Redesigning a minibinder against the copper homeostasis protein cutC homolog

The target is the copper homeostasis protein cutC homolog from Tetrapoda, possibly just one domain of it.

Target sequence: MADQGFLMEVCVDSVESAVNAERGGLLQVVKQYVQIPVYVMIRPRGGDFLYSDREVEVMKSDIRLAKIHGADGLVFGALTEDGRIDAELCMDLLAVSRPLGVTFHRAFDMVYDPLLAMETLISLGFERVLTSGCDSSALEGLPLIKRLVEQAKGRIIVMPGR

Starting binder: MKATFSVDGDIAIAESDNGVMVYARLGDDIVIFDFFRNSSGELAFAVESDSDDPEEVAELAEEIYERLFA

Backbone model:
């Protein structure tokens, strides 16, 4: 356990404490220095994007606290074991997030069918998706990223990144 | 889609039509800044950081913001 480990101090029993000591502190300080809207990452742990019921409750609590502390938007993502967008979980999290815009993060690059996944994200109401084109870098993934942008037709912001 | 990549010491910047990703080493920590236009057309950003020093991260964010968007 690292003293500087952000995720090591965020657990179900101490979510409010971690937000007040680290996430809320970072959000508040960043908003003081940079006078533009700030989107907050909601990720209860590193590793995969397959969350237990307990972890889902942590995510919901973190979303609520981020909203109270002035987040202007959120970033998260969840997958099923077989590489699909976890639409049911994402729907629940998006409901808690409203009216904030939500970015689906680079977990998108782990889906088995990115064109299908894109339609799922659009139908769920995500504002933006981050992708490297399901490749080792956004540069190598540019062909798929371009296709995803064309498919999206402005219904969702497609952001190259990694 | 246009994309550029540059590196200056501890900072790597990947620019595209839809936004700017900045990857920074801050001591032993990694900090990632994601600047983009949100659905309202406003310039917004997200930050991911291993650092437990929020003031240092925020100062870096401001420096990068001024460098790229001021």
């Amino acid at each position: 356990m690292a003293d500087q480990g952000f995720l090591m101090e965020v657990c179900v029993d101490s979510v409010e404490s971690a937000v007040n000591a680290e996430r809320g502190g970072l959000l508040q300080v960043v908003k003081q220095y940079v006078q533009i809207p700030v989107y907050v990452m909601i990720r209860p742990r590193g590793g995969d994007f397959l969350y237990s019921d307990r972890e889902v409750e942590v995510m919901k609590s973190d979303i609520r606290l981020a909203k109270i502390h002035g987040a202007d938007g959120l970033v998260f993502g969840a997958l099923t074991e077989d590489g699909r967008i976890d639409a049911e979980l994402c729907m629940d999290l998006l409901a808690v997030s409203r009216p904030l815009g939500v970015t689906f993060h680079r977990a998108f690059d782990m889906v088995y069918d990115p064109l299908l996944a894109m339609e799922t994200l659009i139908s769920l109401g995500f504002e933006r998706v981050l992708t490297s084109g399901c490749d080792s870098s956004a540069l190598e993934g540019l062909p798929l990223i371009k296709r995803l942008v064309e498919q999206a037709k402005g219904r969702i912001i497609v952001m190259p990144g990694r | 889609m246009k994309a550029t990549f540059s590196v200056d010491g501890d900072i790597a910047i990947a620019e595209s039509d839809n936004g700017v990703m900045v990857y920074a080493r801050l001591g032993d920590d990694i900090v990632i800044f994601d600047f983009f236009r949100n659905s309202s057309g406003e310039l917004a950003f997200a930050v991911e950081s291993d650092s437990d020093d929020p003031e240092e991260v925020a100062e870096l964010a401001e420096e990068i913001y001024e460098r790229l968007f001021a």

All the structures and binding effects described here are computed predictions, not measurements.

Does the N38K variant make the binder less sticky toward the target? Yes, it is predicted to be far less sticky. The binder's N38, on strand 4, only grazes target Y39, E127 and I157, yet with lysine there, no reliable bound arrangement emerges. Such light contacts don't explain so large a loss. The starting design remains the incumbent, the best so far.

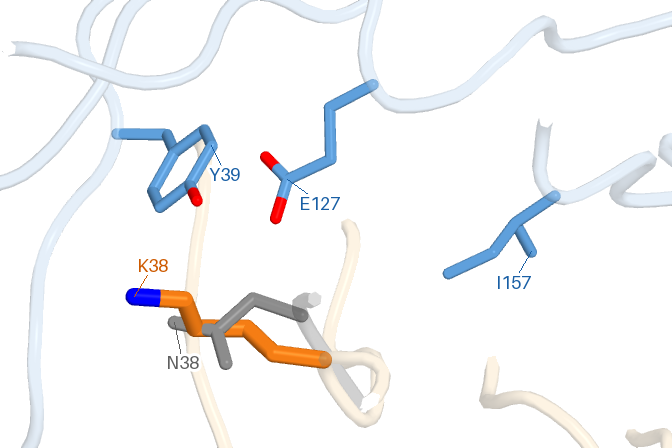
N38K beside target Y39, E127 and I157, with the old side chain gray, the new one orange and target residues blue. In every panel, a dashed line is a polar contact in that particular model; the text follows the consensus of the predictions, so the two can differ.

Which better describes the F36R and E42A variant, stronger than the incumbent or weaker? Much weaker, by prediction. Binder F36, on strand 4, rests against target Y39 and R128, while binder E42, on strand 5, meets target P37. With the ring exchanged for a charge and the glutamate trimmed, the binder has no convincing placement. Either replacement could be responsible.

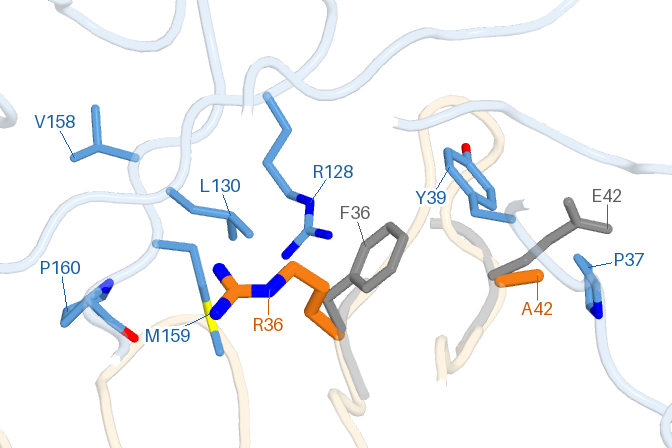
F36R and E42A overlaid on the incumbent's pose, near target P37, Y39 and R128.

Is the F36Q and E55M variant worse at binding? Yes, it is computed to be far worse, and its position becomes uncertain. Glutamine removes the same aromatic ring, and methionine cannot replicate the hydrogen bond from E55, on binder helix 1, to target Y33. Both losses may matter.

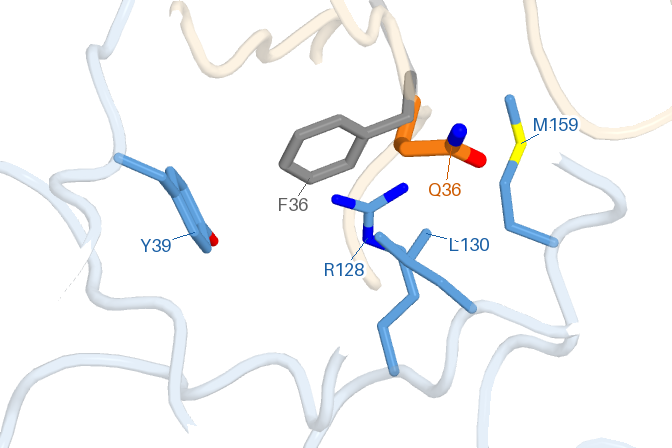
F36Q overlaid on the incumbent's pose, near target Y39, R128, L130 and M159.

Is the F45I and P54N variant a stronger or weaker binder? Far stronger, the prediction says. On binder strand 5, isoleucine keeps the backbone hydrogen bonds to target P37 and Y39 and the packing against I36 and V38, but gives up V30 and V34. On the binder's helix, N54 stays against target L26, leaves V29 and hydrogen-bonds to the backbone of G24. Binder V47 also gains contact with target L26. A smaller, strand-favoring side chain may let the surfaces settle closer, though the credit can't be divided. Both replacements enter the incumbent.

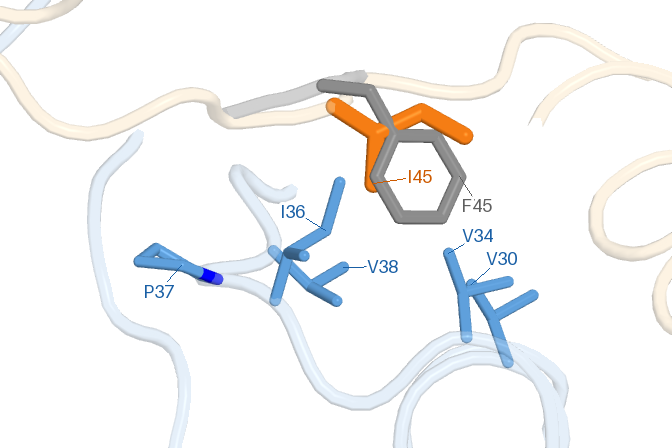
F45I among target V30, V34, I36, P37 and V38.

Does the A3L and E59R variant lose stickiness? No, it is modelled as stickier. A3, in a binder loop, has no consistent partner, whereas leucine reaches target A138, L142 and P160, and binder F5 now meets target L139. In the helix, R59 still leans on target Y33 but lacks the glutamate's hydrogen bond. Covering the hydrophobic patch is a plausible source of the gain, although neither replacement is tested alone. Both are kept.

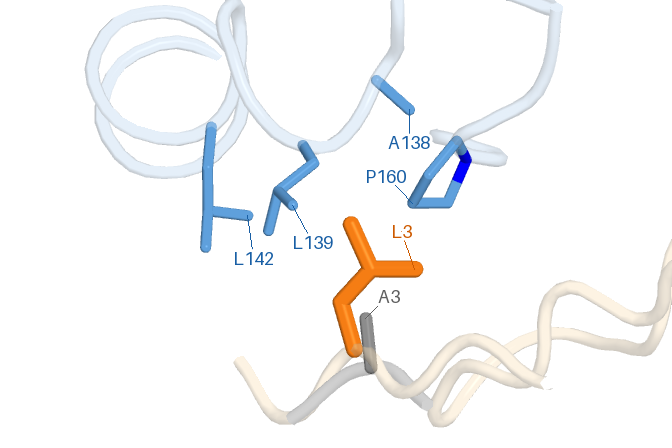
A3L beside target A138, L139, L142 and P160.

Is the V57N and A58E variant better described as stronger or weaker? Much weaker in the prediction, with no dependable docking. These binder helix positions face a largely nonpolar surface: V57 touches target L26, and A58 sits against target V29, V30 and Y33. Burying an amide and a charge there would probably cost their favorable interactions with water.

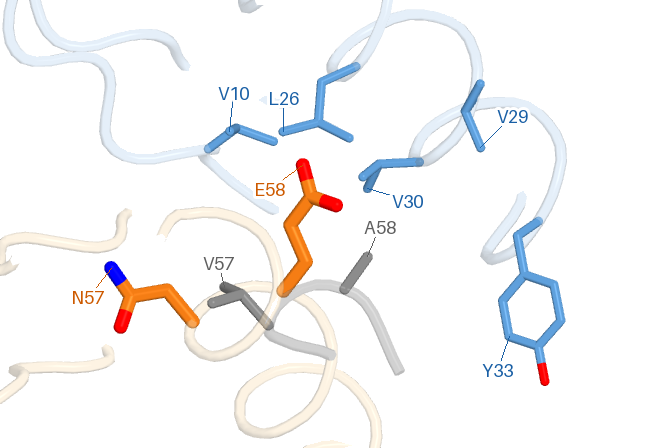
V57N and A58E facing target L26, V29, V30 and Y33.

Does the A44R variant bind worse than the incumbent? Yes, it is expected to bind far worse. Arginine on strand 5 still touches target P37 and Y39, and binder I45 gains target V30. However, binder S39 loses its hydrogen bonds to target E127, and binder F5 parts from target L139. The long side chain seems to shift the binder, suggesting that this site has little spare room.

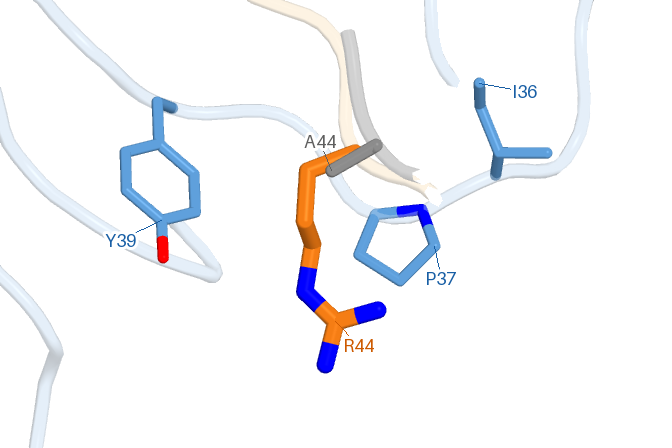
A44R next to target I36, P37 and Y39.

Is the L3F and S39T variant stronger or weaker? Neither, its predicted binding is about on par. Phenylalanine keeps the leucine's partners and adds target L139, while binder M1 reaches target K146. Threonine, which shares serine's hydroxyl, preserves the loop's hydrogen bonds to target E127. Similar chemistry apparently does a similar job, and the incumbent stays.

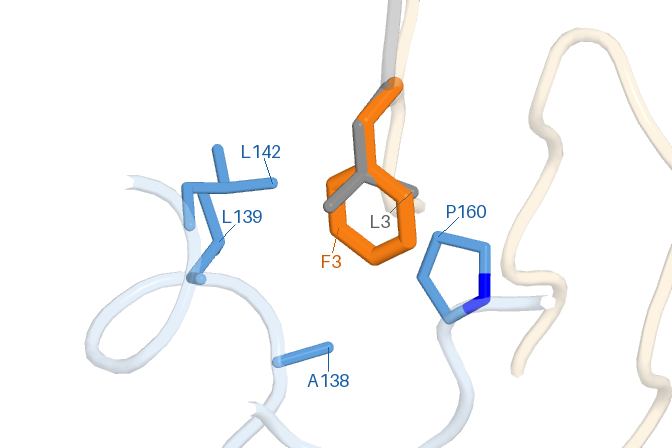
L3F beside target A138, L139, L142 and P160.

With A44D and A61R, does the binder become less sticky? Yes, far less by prediction, and no clear complex forms. Aspartate puts a charge where binder A44 fits against target P37 and Y39. Arginine adds bulk at helix position 61, which only skims target V34. The result fits a need for a small, uncharged residue at 44, but A61R may contribute.

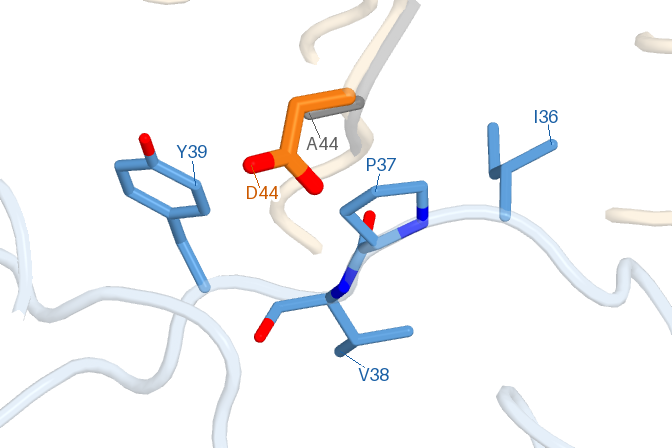
A44D overlaid on the incumbent's pose, near target I36, P37, V38 and Y39.

Which fits the F36D and E42Y variant, stronger or weaker? Far weaker, as computed, with no trustworthy placement. Aspartate might seem a good partner for target R128, but it cannot supply the broad face that binder F36 lays against that residue and target Y39. The bulky tyrosine near target P37 is another possible cause.

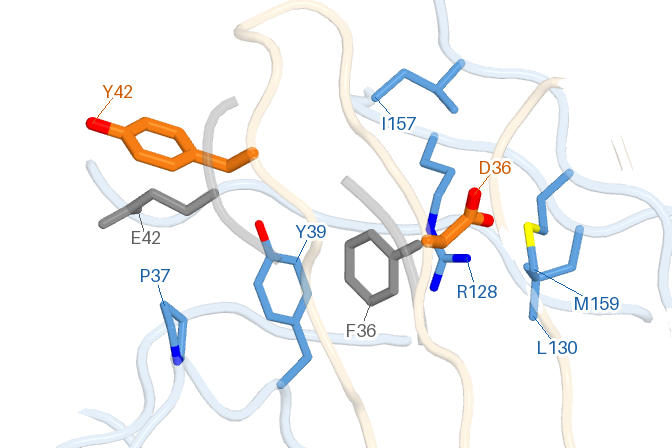
F36D and E42Y overlaid on the incumbent's pose, near target P37, Y39 and R128.

Is the F36L and E62R variant a worse binder? Yes, it is predicted to be much worse. Leucine still contacts target Y39 and R128, and arginine, like the helix glutamate it replaces, contacts target Y33. The unchanged partners leave the drop unexplained. Leucine may be a poor substitute for a flat ring, or the charge reversal may be costly.

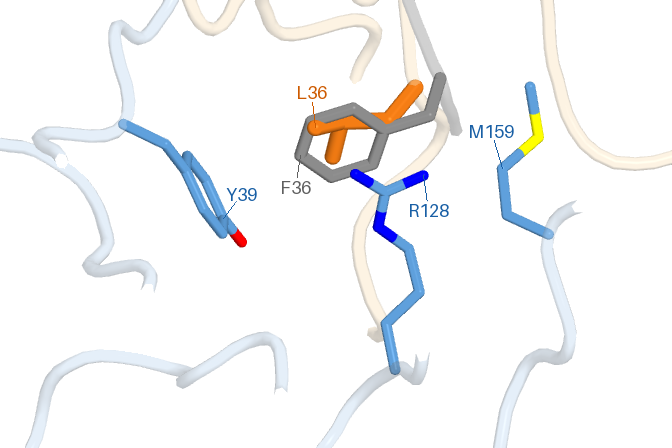
F36L against target Y39, R128 and M159.

Does the N54M variant bind more strongly or more weakly? More weakly, in the model. Binder N54 now contacts just target L26, and methionine adds G25, while binder R59 gains a hydrogen bond to target Y33. But binder V47 loses target L26 and V30, and binder D52 comes close to the like charge of target E22. Those costs may outweigh the gains.

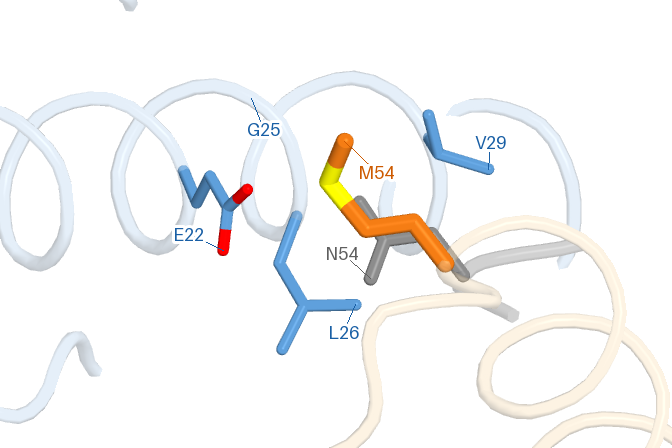
N54M near target E22, G25, L26 and V29.

Is the Y23W and I45L variant less sticky? Yes, its computed grip is weaker. On binder strand 3, tryptophan stays against target R162 but loses the tyrosine's hydrogen bond to its backbone. L45 keeps the strand pairing and target I36 but lets go of V38. Binder A46 and V47 also lose target Y39 and V30, respectively. The missing hydroxyl, the altered branching or both could be to blame.

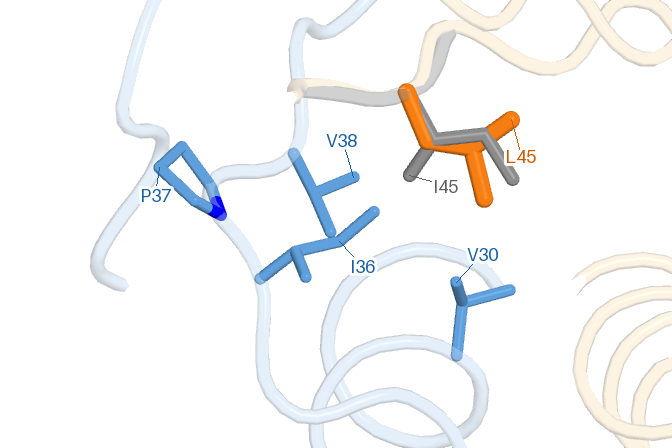
I45L among target V30, I36, P37 and V38.

Would you call the L43F and A46G variant stronger or weaker? The prediction is much weaker. On strand 5, binder L43 and A46 nestle against target I36 and Y39, respectively, and their replacements hardly reach them. Binder N18, F35 and V47 also lose packing. An ill-fitting ring or a flexible glycine could be loosening the strand.

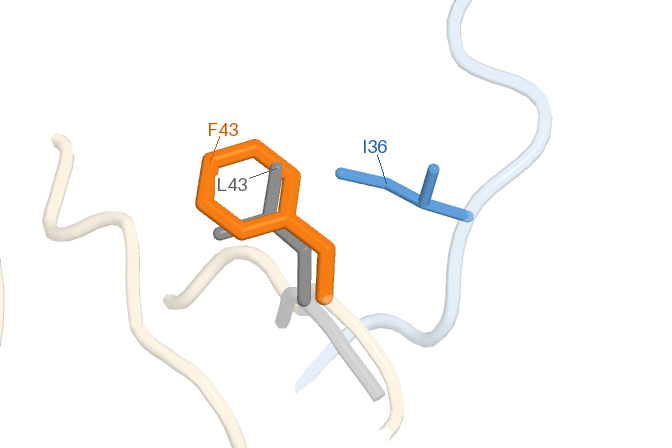
L43F beside target I36.

Is the S16N and Y65E variant worse at binding? Yes, it is modelled as worse. On binder strand 2, asparagine keeps target P160, hydrogen-bonds to its backbone and adds M159. In the helix, glutamate retains target I36 but loses V34. Binder N54 gains target V29, while binder V47 loses target V30. Swapping a ring for a charge over nonpolar residues may cost more than the new bond returns.

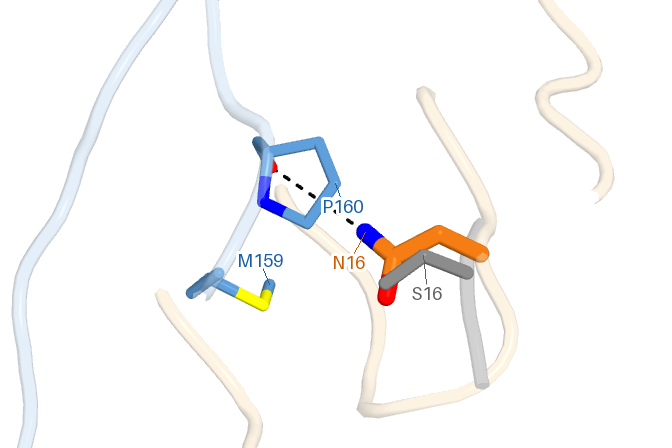
S16N beside target M159 and P160.

Is the A14E variant stronger or weaker than the incumbent? Stronger, according to the prediction. A14, on binder strand 2, has no lasting target contact, and glutamate only brushes target A138, G161 and R162. Binder L3 and F5 even lose target P160 and L139, respectively. Attraction to the positive R162 is possible, but the contacts don't establish a cause. A14E is carried forward.

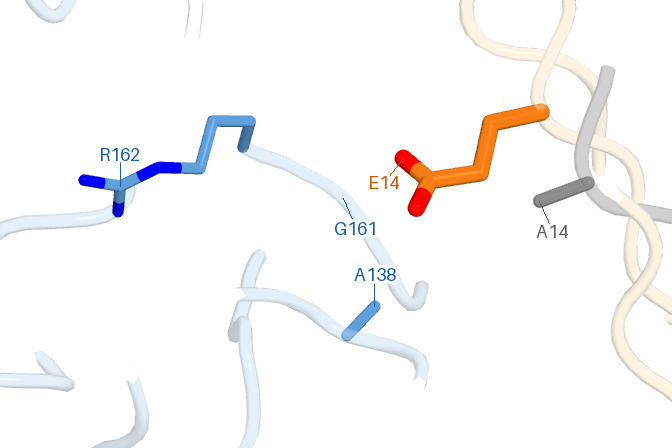
A14E near target A138, G161 and R162.

Does the S39R variant become less sticky? No, it is expected to be about equally sticky. In this binder loop, arginine keeps the packing and backbone hydrogen bond with target E127, trading serine's other bond to it for one to the backbone of target F126. Binder L3 regains target P160. The exchange appears to balance out, and the incumbent stays.

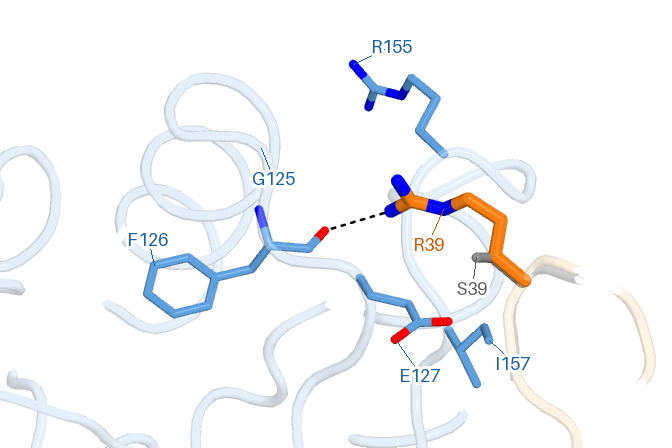
S39R near target G125, F126, E127, R155 and I157.

The best design carries A3L, A14E, F45I, P54N and E59R, and is predicted to bind far better than the start, with a confidently modelled interface.

Final binder: MKLTFSVDGDIAIEESDNGVMVYARLGDDIVIFDFFRNSSGELAIAVESDSDDNEEVARLAEEIYERLFA

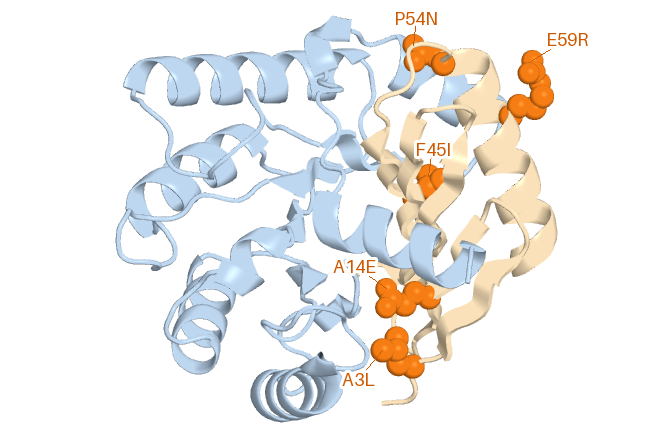
The final complex, with the target pale blue, the binder pale orange and side chains that differ from the start as orange spheres.

The predictions favor a binder whose strand 5 pairs with the target backbone at P37 and Y39. That strand does best with leucine at 43, small alanines at 44 and 46, and isoleucine at 45, supported by aromatic F36 and neutral N38 on strand 4. The binder's helix suits the target surface from L26 to I36 with N54, nonpolar V57, small A58 and aromatic Y65. Elsewhere on the binder, the predictions favor a sizeable hydrophobic residue at 3, glutamate at 14 and a hydrogen-bonding tyrosine at 23. Position 39 tolerates serine, threonine or arginine, all of which keep a backbone hydrogen bond to target E127.

They disfavor lysine at binder position 38, methionine at 54, bulk or charge at 44, losing the ring at 36, and polar or charged replacements at 57, 58 and 65. Many of these preferences rest on paired replacements, so they are firmest at 14, 38, 39, 44 and 54, where a single replacement is tested alone.